Substitutions in a nanobody against the chaperone SycD

The target was SycD, a type III secretion low calcium response chaperone from Gammaproteobacteria.

Target sequence: MNDQNIDQLSGEEMEDMLMEFFGKGGTFKDLKNMSEDAMEAIYSVAYNLYQGGKYEEAQKVFQFLCFYDHFNRKYFLGLGACQQMQKQFESAIEIFTFALVLDEHDPRPMIYIGDCHLAMGDKTKARQSYESAIEWASESSEYDDEKQRAAEMLNNLTDSEESE

Starting nanobody, numbered sequentially along the chain: EVQLVESGGGLVQPGGSLRLSCAASGRTFSFYAMGWYRQAPGKGRELVAGITSSSGITGYADSVKGRFTISRDNAKNTLYLQMNSLRPEDTAVYYCAFLELNYGGNKPTLTTYWGQGTLVTVSS

Predicted complex (target, then binder):
């Protein structure tokens, strides 16, 4: 077997390699000329770890992706989601805020910021975040599902705020 | 208000090194993300390096990857850019930037606070 071909690693082998990579301070020589296919394979590992509830492990893979392919917003969204699921809401907001700089038309970072504020009990910031997400994405059909969820969250918040 | 003051620029020969500093005052050094931008003569301002505040996740422009290192010192409220192996094309005014999601108005706004800039000249 040729150890140099990252595309042929199993998901578990790739996870082990990446965990060793982080443990050794961040540079894996065999990754210098990573193809788009190889990057997508690593992303799939992170996504599968996340879907399996392994958020700490998924976070490490997303951190590697962010380190390797700077300014790629889907990697930052994945990293923030892992932190959010681990209830690290302030750190998640930091990551999603950085993703806002990288993504001019995707409402997801602002929606996720709203989710974090809601989980922390700041209903005012949550409402403002969902409102902005809906307004920001109003011209695109690509994010209709995300807009619908934000609208539902906003309606729920408006009902609960009527005590004031 | 946030005040950002850059320092450490100057004239350096190709292959040399400089360390830029950005001292933050006003509100604490706890904004969500920080970065270094640069603007070469006749060009637009470009993001060179960024770092998140708590988690320390960094990103770099391809043109500086492997040569520049962003870091922060929370105790001194200071952001750093270590620039090694400098090239003439790195000549620019370098700006420190703080990134804030501001909820002070009717809706959140993404606000970037800028320093005054520090000139780096790399000349043979």
């Amino acid at each position: 077997m040729n150890d140099q071909n990252i595309d042929q690693l199993s998901g578990e082998e790739m996870e082990d390699m990446l965990m060793e990579f982080f443990g050794k301070g961040g540079t894996f020589k065999d990754l210098k000329n990573m193809s788009e296919d190889a990057m997508e394979a690593i992303y799939s590992v992170a996504y599968n770890l996340y879907q399996g509830g392994k958020y700490e492990e998924a976070q490490k893979v997303f951190q590697f992706l962010c380190f390797y392919d700077h300014f790629n917003r889907k990697y930052f969204l994945g990293l923030g989601a892992c932190q959010q699921m681990q209830k690290q809401f302030e750190s998640a907001i930091e990551i999603f805020t950085f993703a806002l700089v990288l993504d001019e038309h995707d409402p997801r970072p602002m929606i996720y910021i709203g989710d974090c504020h809601l989980a922390m009990g700041d209903k005012t910031k949550a409402r403002q975040s969902y409102e902005s997400a809906i307004e920001w994405a109003s011209e695109s059909s690509e994010y209709d599902d995300e807009k619908q969820r934000a609208a539902e969250m906003l309606n729920n918040l408006t009902d609960s705020e009527e005590s004031e | 208000e946030v005040q950002l003051v850059e320092s450490g620029g100057g004239l350096v020969q190709p292959g040399g090194s400089l360390r830029l500093s950005c001292a933050a005052s006003g509100r604490t050094f706890s904004f969500y993300a920080m970065g270094w931008y640069r603007q070469a003569p006749g060009k637009g301002r470009e993001l060179v390096a960024g770092i998140t505040s708590s988690s320390g996740i960094t990103g770099y422009a391809d043109s500086v990857k492997g040569r520049f290192t962003i870091s922060r010192d929370n105790a001194k409220n200071t952001l750093y850019l270590q620039m090694n192996s400098l090239r003439p094309e790195d000549t620019a005014v370098y700006y420190c930037a703080f990134l804030e999601l501001n909820y002070g108005g009717n809706k959140p706004t993404l606000t970037t606070y800028w320093g005054q800039g520090t000139l780096v000249t790399v000349s043979s």

Nothing was measured in a lab: every structure was predicted, and every outcome was judged by a computed score for the interface.

The first candidate carried S54A in the nanobody's CDR2, where the serine hydrogen-bonded to target E94 through both its side chain and its backbone. It underperformed the starting design in silico and was dropped. The model could not place the alanine variant on the target with confidence, so there were no new contacts to read. Alanine lacks the serine hydroxyl, which suggests that a hydrogen-bond donor facing this glutamate helped to anchor the loop.

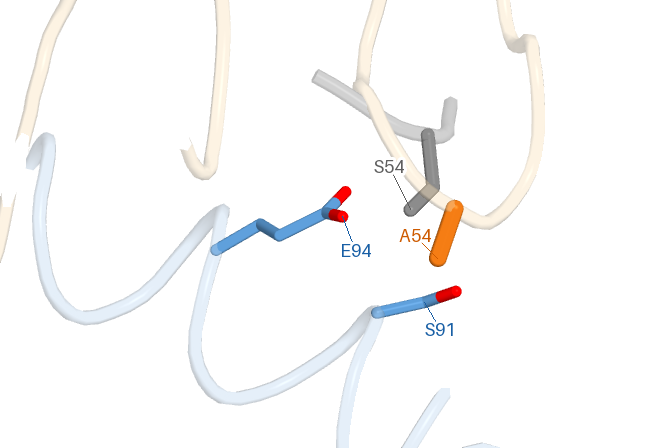
S54A near target S91 and E94, with the old side chain in gray, the new one in orange and the target's residues in blue. In every panel, a dashed line is a polar contact in that particular model; only those that persist from model to model count as bonds in the text.

In CDR3, L99Y replaced a leucine that rested against target V101. This substitution was predicted to be advantageous, and the candidate became the best design so far. The tyrosine kept V101 and also reached target F98. Elsewhere, binder S54 met target S91 and binder S55 hydrogen-bonded to target Q83, while binder Y32 lost its packing. The longer side chain may have fitted this helical surface better, although the gain could also have come from the shifts around it.

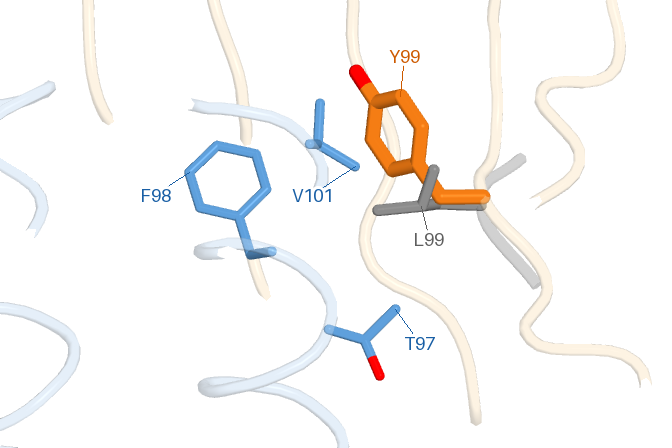
L99Y with target T97, F98 and V101.

Further along CDR3, binder L110 lay against target L100, V101 and E104. The candidate with L110Y scored below the best design so far and was set aside. Of those three partners, the tyrosine retained only V101. Binder S53 gained a hydrogen bond to target E94, but the bonds from binder S55 to target Q83 and from binder Y103 to target S129 disappeared. A ring tipped with a polar hydroxyl may have been awkward to seat on this largely nonpolar patch.

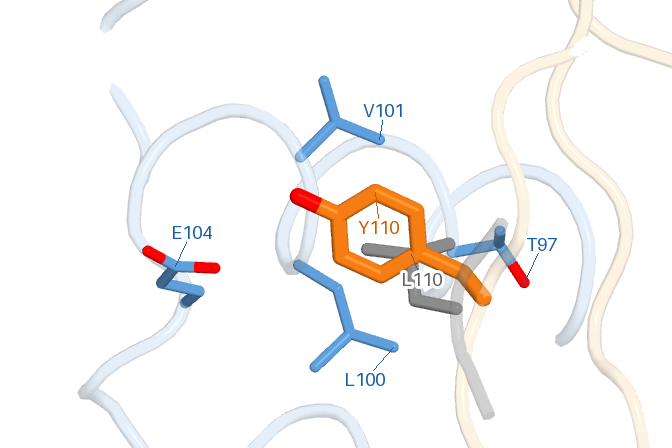
L110Y with target T97, L100, V101 and E104.

Y99Q exchanged the binder tyrosine touching target F98 and V101 for a glutamine. The two designs ranked about equally, and tyrosine stayed. Glutamine contacted V101 alone, so neither the aromatic ring nor its contact with F98 appeared essential. Tyrosine and glutamine both extend further than leucine and end in a polar group, which might matter here, but the contacts did not explain why glutamine matched tyrosine.

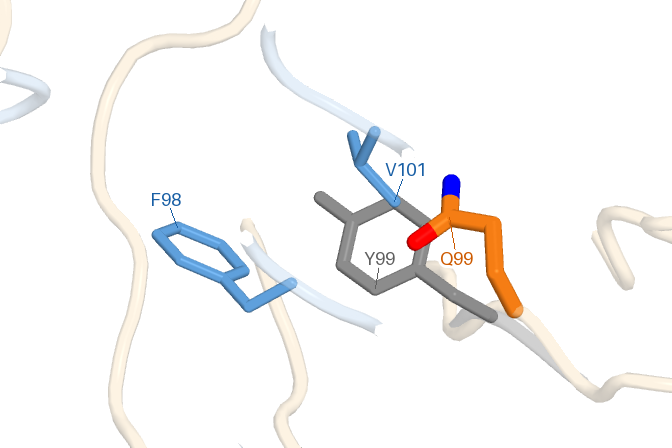
Y99Q beside target F98 and V101.

The next candidate, P108A, altered a CDR3 proline that sat against target M110, Q128 and S132. It outperformed the best design so far in silico and took its place. Alanine still packed against M110 and Q128, and its backbone now hydrogen-bonded to the backbone of Q128 and to S132. Proline has no amide hydrogen to donate and restricts the shape of a loop. Removing it probably let the main chain make polar contacts with this target helix.

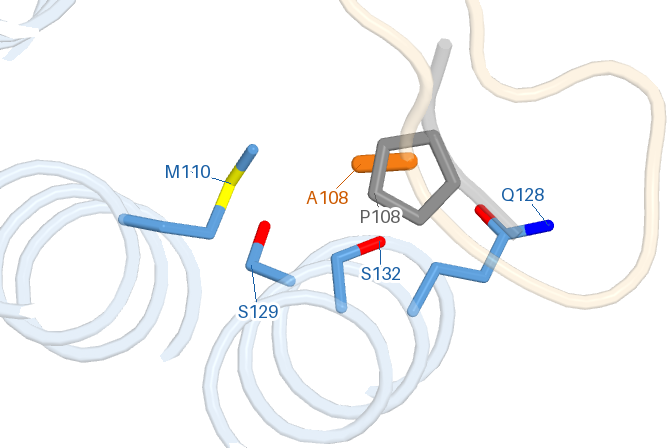
P108A among target M110, Q128, S129 and S132.

G59P changed a CDR2 glycine that only grazed target H70 and F71. It was predicted to be tolerated, with no clear gain, and was not kept. The proline packed against target H70, F71, F76 and F98, and binder A61 reached F71, while binder I57 lost target F67. Fuller contact with an aromatic patch was therefore not enough to improve the prediction.

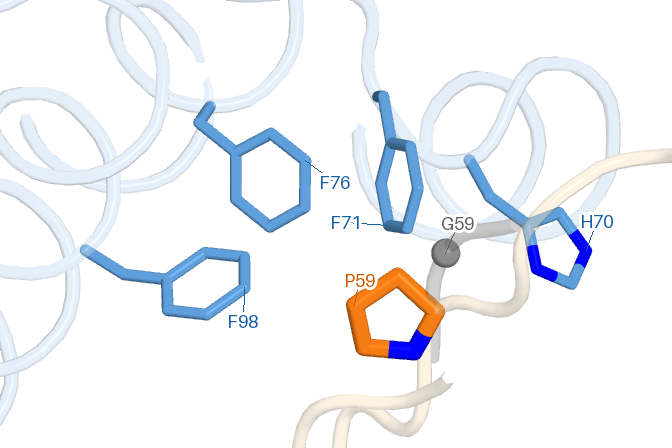
G59P with target H70, F71, F76 and F98.

One candidate combined T52N + G56Y + G105V. In CDR2, T52 had packed against target I95 and G56 had brushed target F67; in CDR3, the backbone of G105 had hydrogen-bonded to target Q128. The combination was inferior by the score and was discarded. All three new side chains made only marginal contact. The bond to Q128 passed from binder position 105 to G104, and binder S54 lost its backbone bond to target E94. A more polar residue beside I95, or bulk in place of either flexible glycine, could have been responsible, but these effects could not be separated.

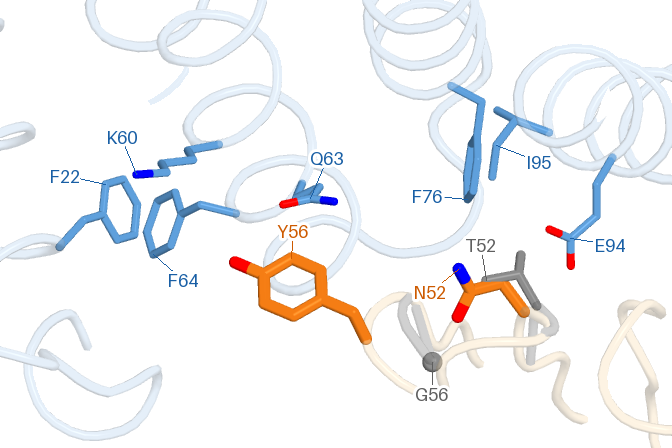
T52N + G56Y, with nearby target residues including Q63, F64, F76, E94 and I95.

L110F placed a phenylalanine where the binder leucine now touched target L100 and V101. The score was essentially unchanged, so leucine remained. Phenylalanine held both contacts and added target E104, while a few packing contacts came and went elsewhere. Since this ring was accepted and tyrosine was not, the hydroxyl seemed a likelier problem than ring size, though the two were tested in slightly different designs.

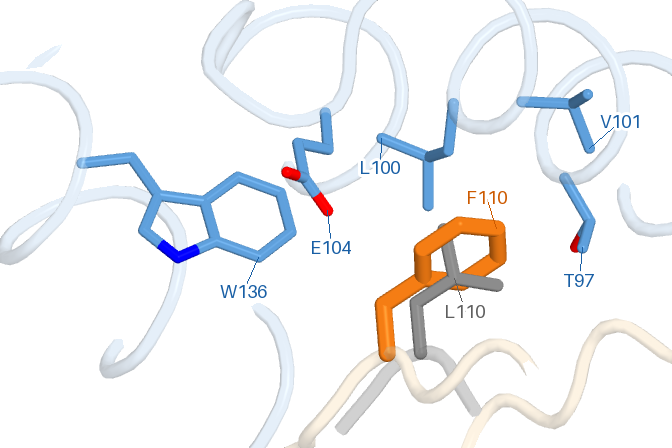
L110F with target T97, L100, V101, E104 and W136.

Binder Y103, in CDR3, packed against target H117, K125 and Q128, hydrogen-bonded to H117 and bonded to Q128 through its backbone. Y103H ranked lower than the best design so far and went no further. Histidine still lay against K125 and Q128, but it lost H117 entirely, along with the backbone bond. The shorter ring probably could not span the distance that tyrosine covered with its hydroxyl.

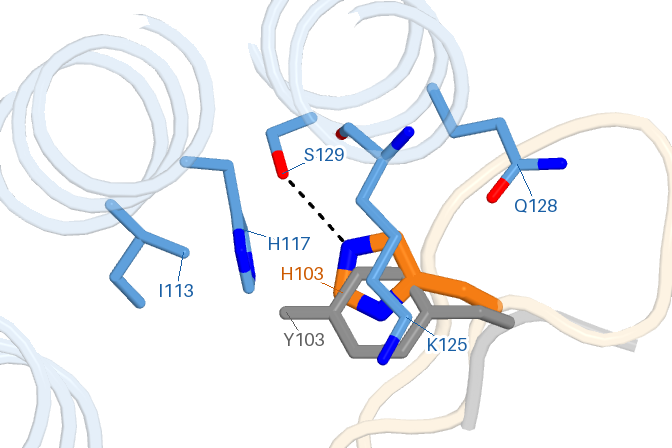
Y103H with target I113, H117, K125, Q128 and S129.

T52V + S54R + N106P altered two loops at once. Binder T52 had rested on target I95, S54 had hydrogen-bonded to target E94, and N106 in CDR3 had skimmed target R127, Q128 and E131. This candidate was superior by the score and became the best design so far. Valine packed against target E94, I95 and F98. Arginine kept the backbone bond to E94, formed salt bridges with target E90 and E94, and leaned on target S91. Proline made little contact, and binder Y32 regained target I93, E94 and T97. A positive charge between two glutamates and a nonpolar residue beside I95 and F98 both made chemical sense, but no single substitution could be credited.

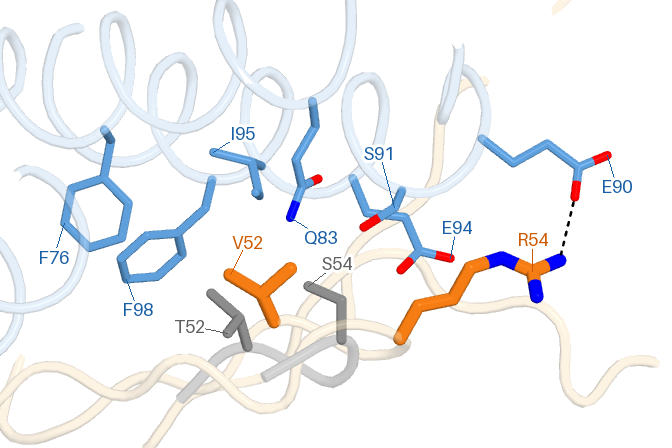
S54R + T52V, with target residues including E90, S91, E94, I95 and F98.

In CDR1, A33V enlarged an alanine that touched target F98. The candidate scored level with the best design so far and was not adopted. Valine added target T97 and V101, while binder I57 lost target Q63, F76 and L79. Better packing in one loop may have been offset by poorer packing in another.

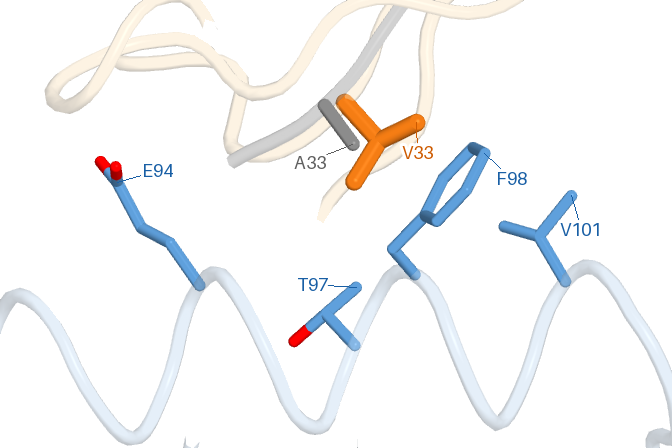
A33V beside target E94, T97, F98 and V101.

A108P returned proline to the binder position where alanine packed against target M110 and Q128 and made backbone bonds to Q128 and S132. The substitution was predicted to be damaging, and alanine was retained. Proline touched more of the target, covering M110, Q128, S129 and S132, yet both hydrogen bonds vanished, as did the contacts between binder Y103 and target Q128. Alanine had now beaten proline in two different designs, supporting the inference that backbone bonding mattered more here than extra packing.

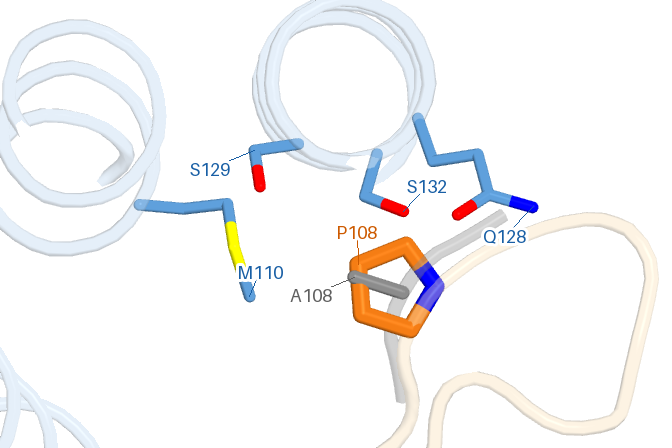
A108P among target M110, Q128, S129 and S132.

Another candidate carried F31V + A33V + K107R. In CDR1, F31 had scarcely reached target E94 and A33 had touched target F98; in CDR3, K107 had packed against target E131 and formed a salt bridge with target E135. Together the substitutions were predicted to be tolerated, and none was carried forward. Binder V31 had no consistent contact, V33 added target T97, and R107 kept the salt bridge while extending its packing to target S132 and E135. Binder R54 lost target S91 and binder I57 lost target Q63, so small gains and losses may have cancelled.

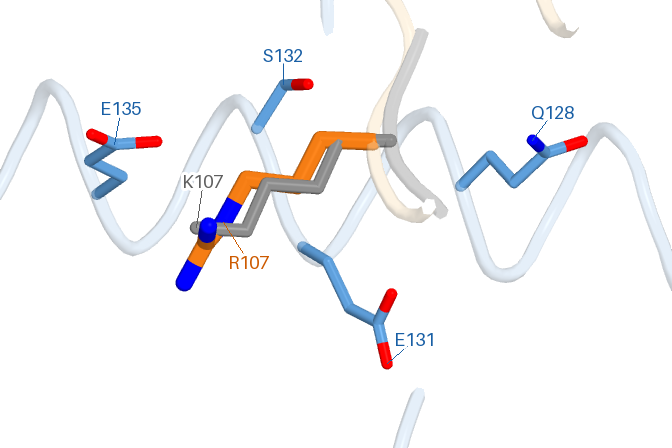
K107R with target Q128, E131, S132 and E135.

F31A removed the binder ring that had only a glancing contact with target E94. The candidate ranked neither higher nor lower, and phenylalanine stayed. Alanine made no lasting contact with the target. As with valine, losing the ring had no evident cost, suggesting that this side chain lay outside the working interface.

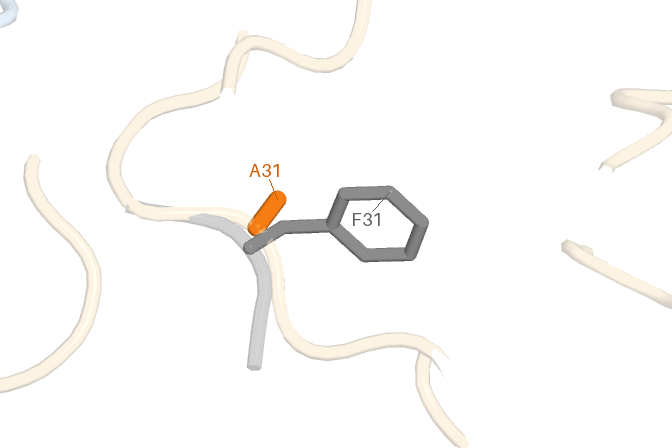
F31A, with no target residue near enough to be drawn.

Y32D + I57D + T58L changed one CDR1 residue and two in CDR2. Y32 had packed against target I93, E94 and T97, I57 against target Q63, F67, F76 and L79, and T58 had lightly touched target C66 and F67. The candidate performed about as well in silico as the best design so far, which was kept. Binder D32 brought a negative charge close to target E94, and D57 retained only F67, but L58 packed against target F76, I95 and F98. New hydrogen bonds formed to target E94, Q83 and H70, while binder Y60 lost its hold on H70. The leucine and the new bonds may have compensated for the aspartates, so the result did not show that either charge was harmless alone.

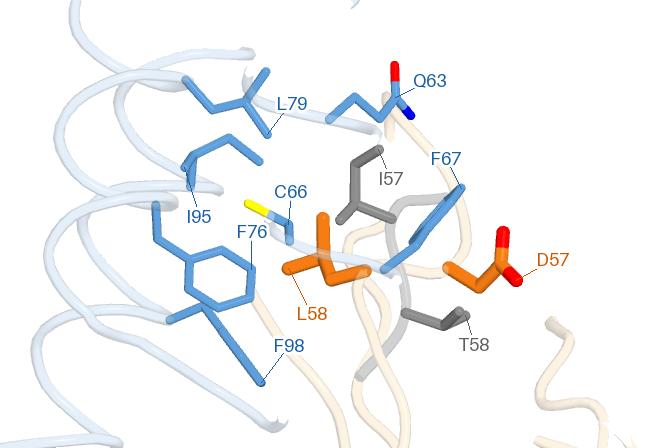
I57D + T58L, with target residues including F67, F76, L79, I95 and F98.

Y32N, on its own, shortened the binder side chain lying across target I93, E94 and T97. It left the score about where it was and was not taken up. Asparagine kept E94 and T97 but not I93, and binder I57 lost target F76. The tyrosine's packing thus seemed dispensable, consistent with its disappearance during the earlier gain from L99Y.

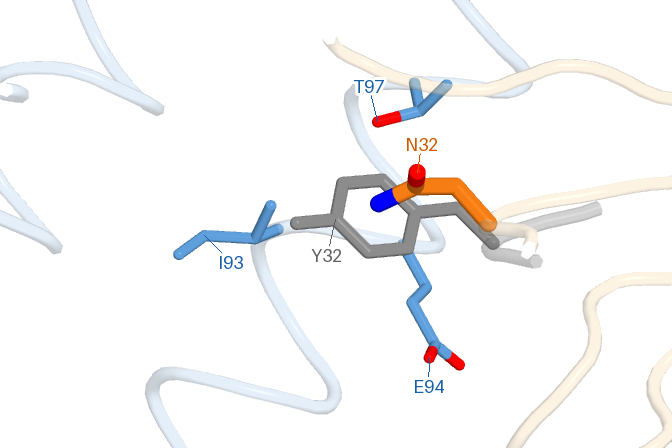
Y32N beside target I93, E94 and T97.

K107R was also tested alone, replacing the binder lysine that touched target E131 and paired with target E135. It was predicted to be neutral, so lysine remained. Arginine preserved the salt bridge and packed against target E131, S132 and E135. Either positive side chain apparently served this acidic spot, and the added surface brought no clear benefit.

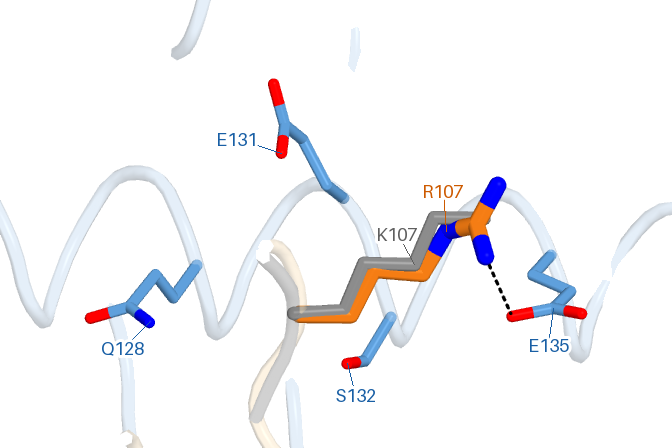
K107R with target Q128, E131, S132 and E135.

S53A took the hydroxyl from a CDR2 serine that had only slight contact with target E94. The candidate scored about the same as the best design so far and was not retained. Alanine was just as marginal at E94, and binder I57 lost target F76. Unlike the serine originally at position 54, this one seemed to contribute little through its hydroxyl.

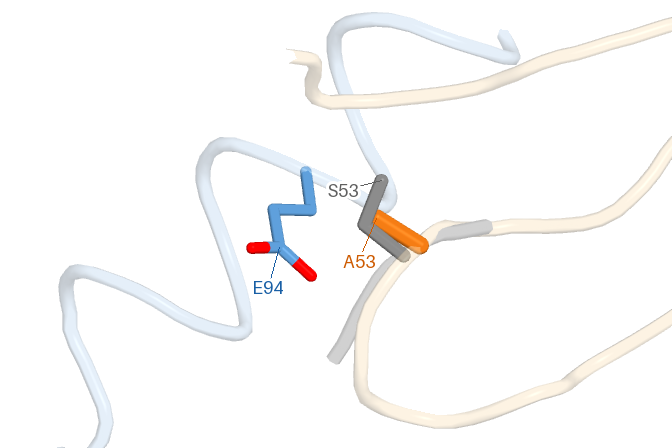
S53A near target E94.

The best design overall carried T52V + S54R + L99Y + N106P + P108A. It ranked far higher than the starting nanobody, and its interface was predicted with confidence.

Final sequence: EVQLVESGGGLVQPGGSLRLSCAASGRTFSFYAMGWYRQAPGKGRELVAGIVSRSGITGYADSVKGRFTISRDNAKNTLYLQMNSLRPEDTAVYYCAFYELNYGGPKATLTTYWGQGTLVTVSS

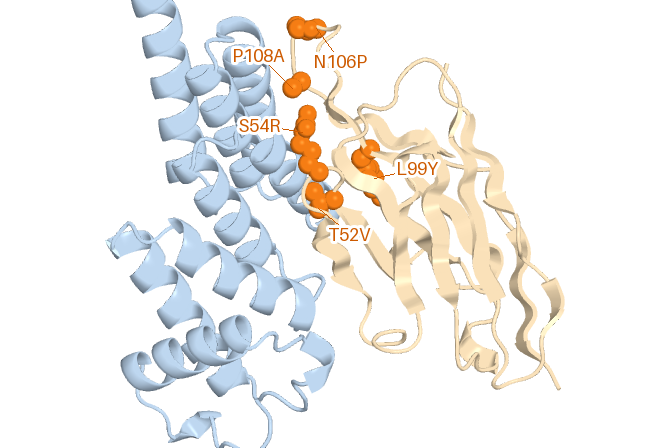
The whole final complex, with the target in pale blue, the binder in pale orange and the side chains that differ from the start as orange spheres.

The predictions favored a binder that engaged two mainly helical regions of SycD. At target E90 and E94, they favored a hydrogen-bond donor at binder position 54, with arginine able to pair with both glutamates, and a nonpolar residue at 52 against target I95 and F98, although arginine and valine were only tested together with N106P. Nearby, tyrosine or glutamine suited binder position 99 against target V101, and leucine or phenylalanine suited 110. Around target H117, Q128 and S132, the predictions favored the long reach of tyrosine at binder position 103 and a small residue with a free backbone amide at 108, with lysine or arginine at 107 facing target E135. Binder I57 covered the patch around target F67, and framework residues L47, Y60 and K65 met target Y68, H70 and F71, though the importance of these contacts was not isolated.

The substitutions to avoid, by these predictions, were alanine at binder position 54, histidine at 103, proline at 108, tyrosine at 110 and the combination T52N + G56Y + G105V. The changes tried at binder positions 31, 32, 33, 53 and 59 made little difference. Extra packing alone seldom helped, and the predictions favored keeping the hydrogen bonds to target E94, H117 and Q128.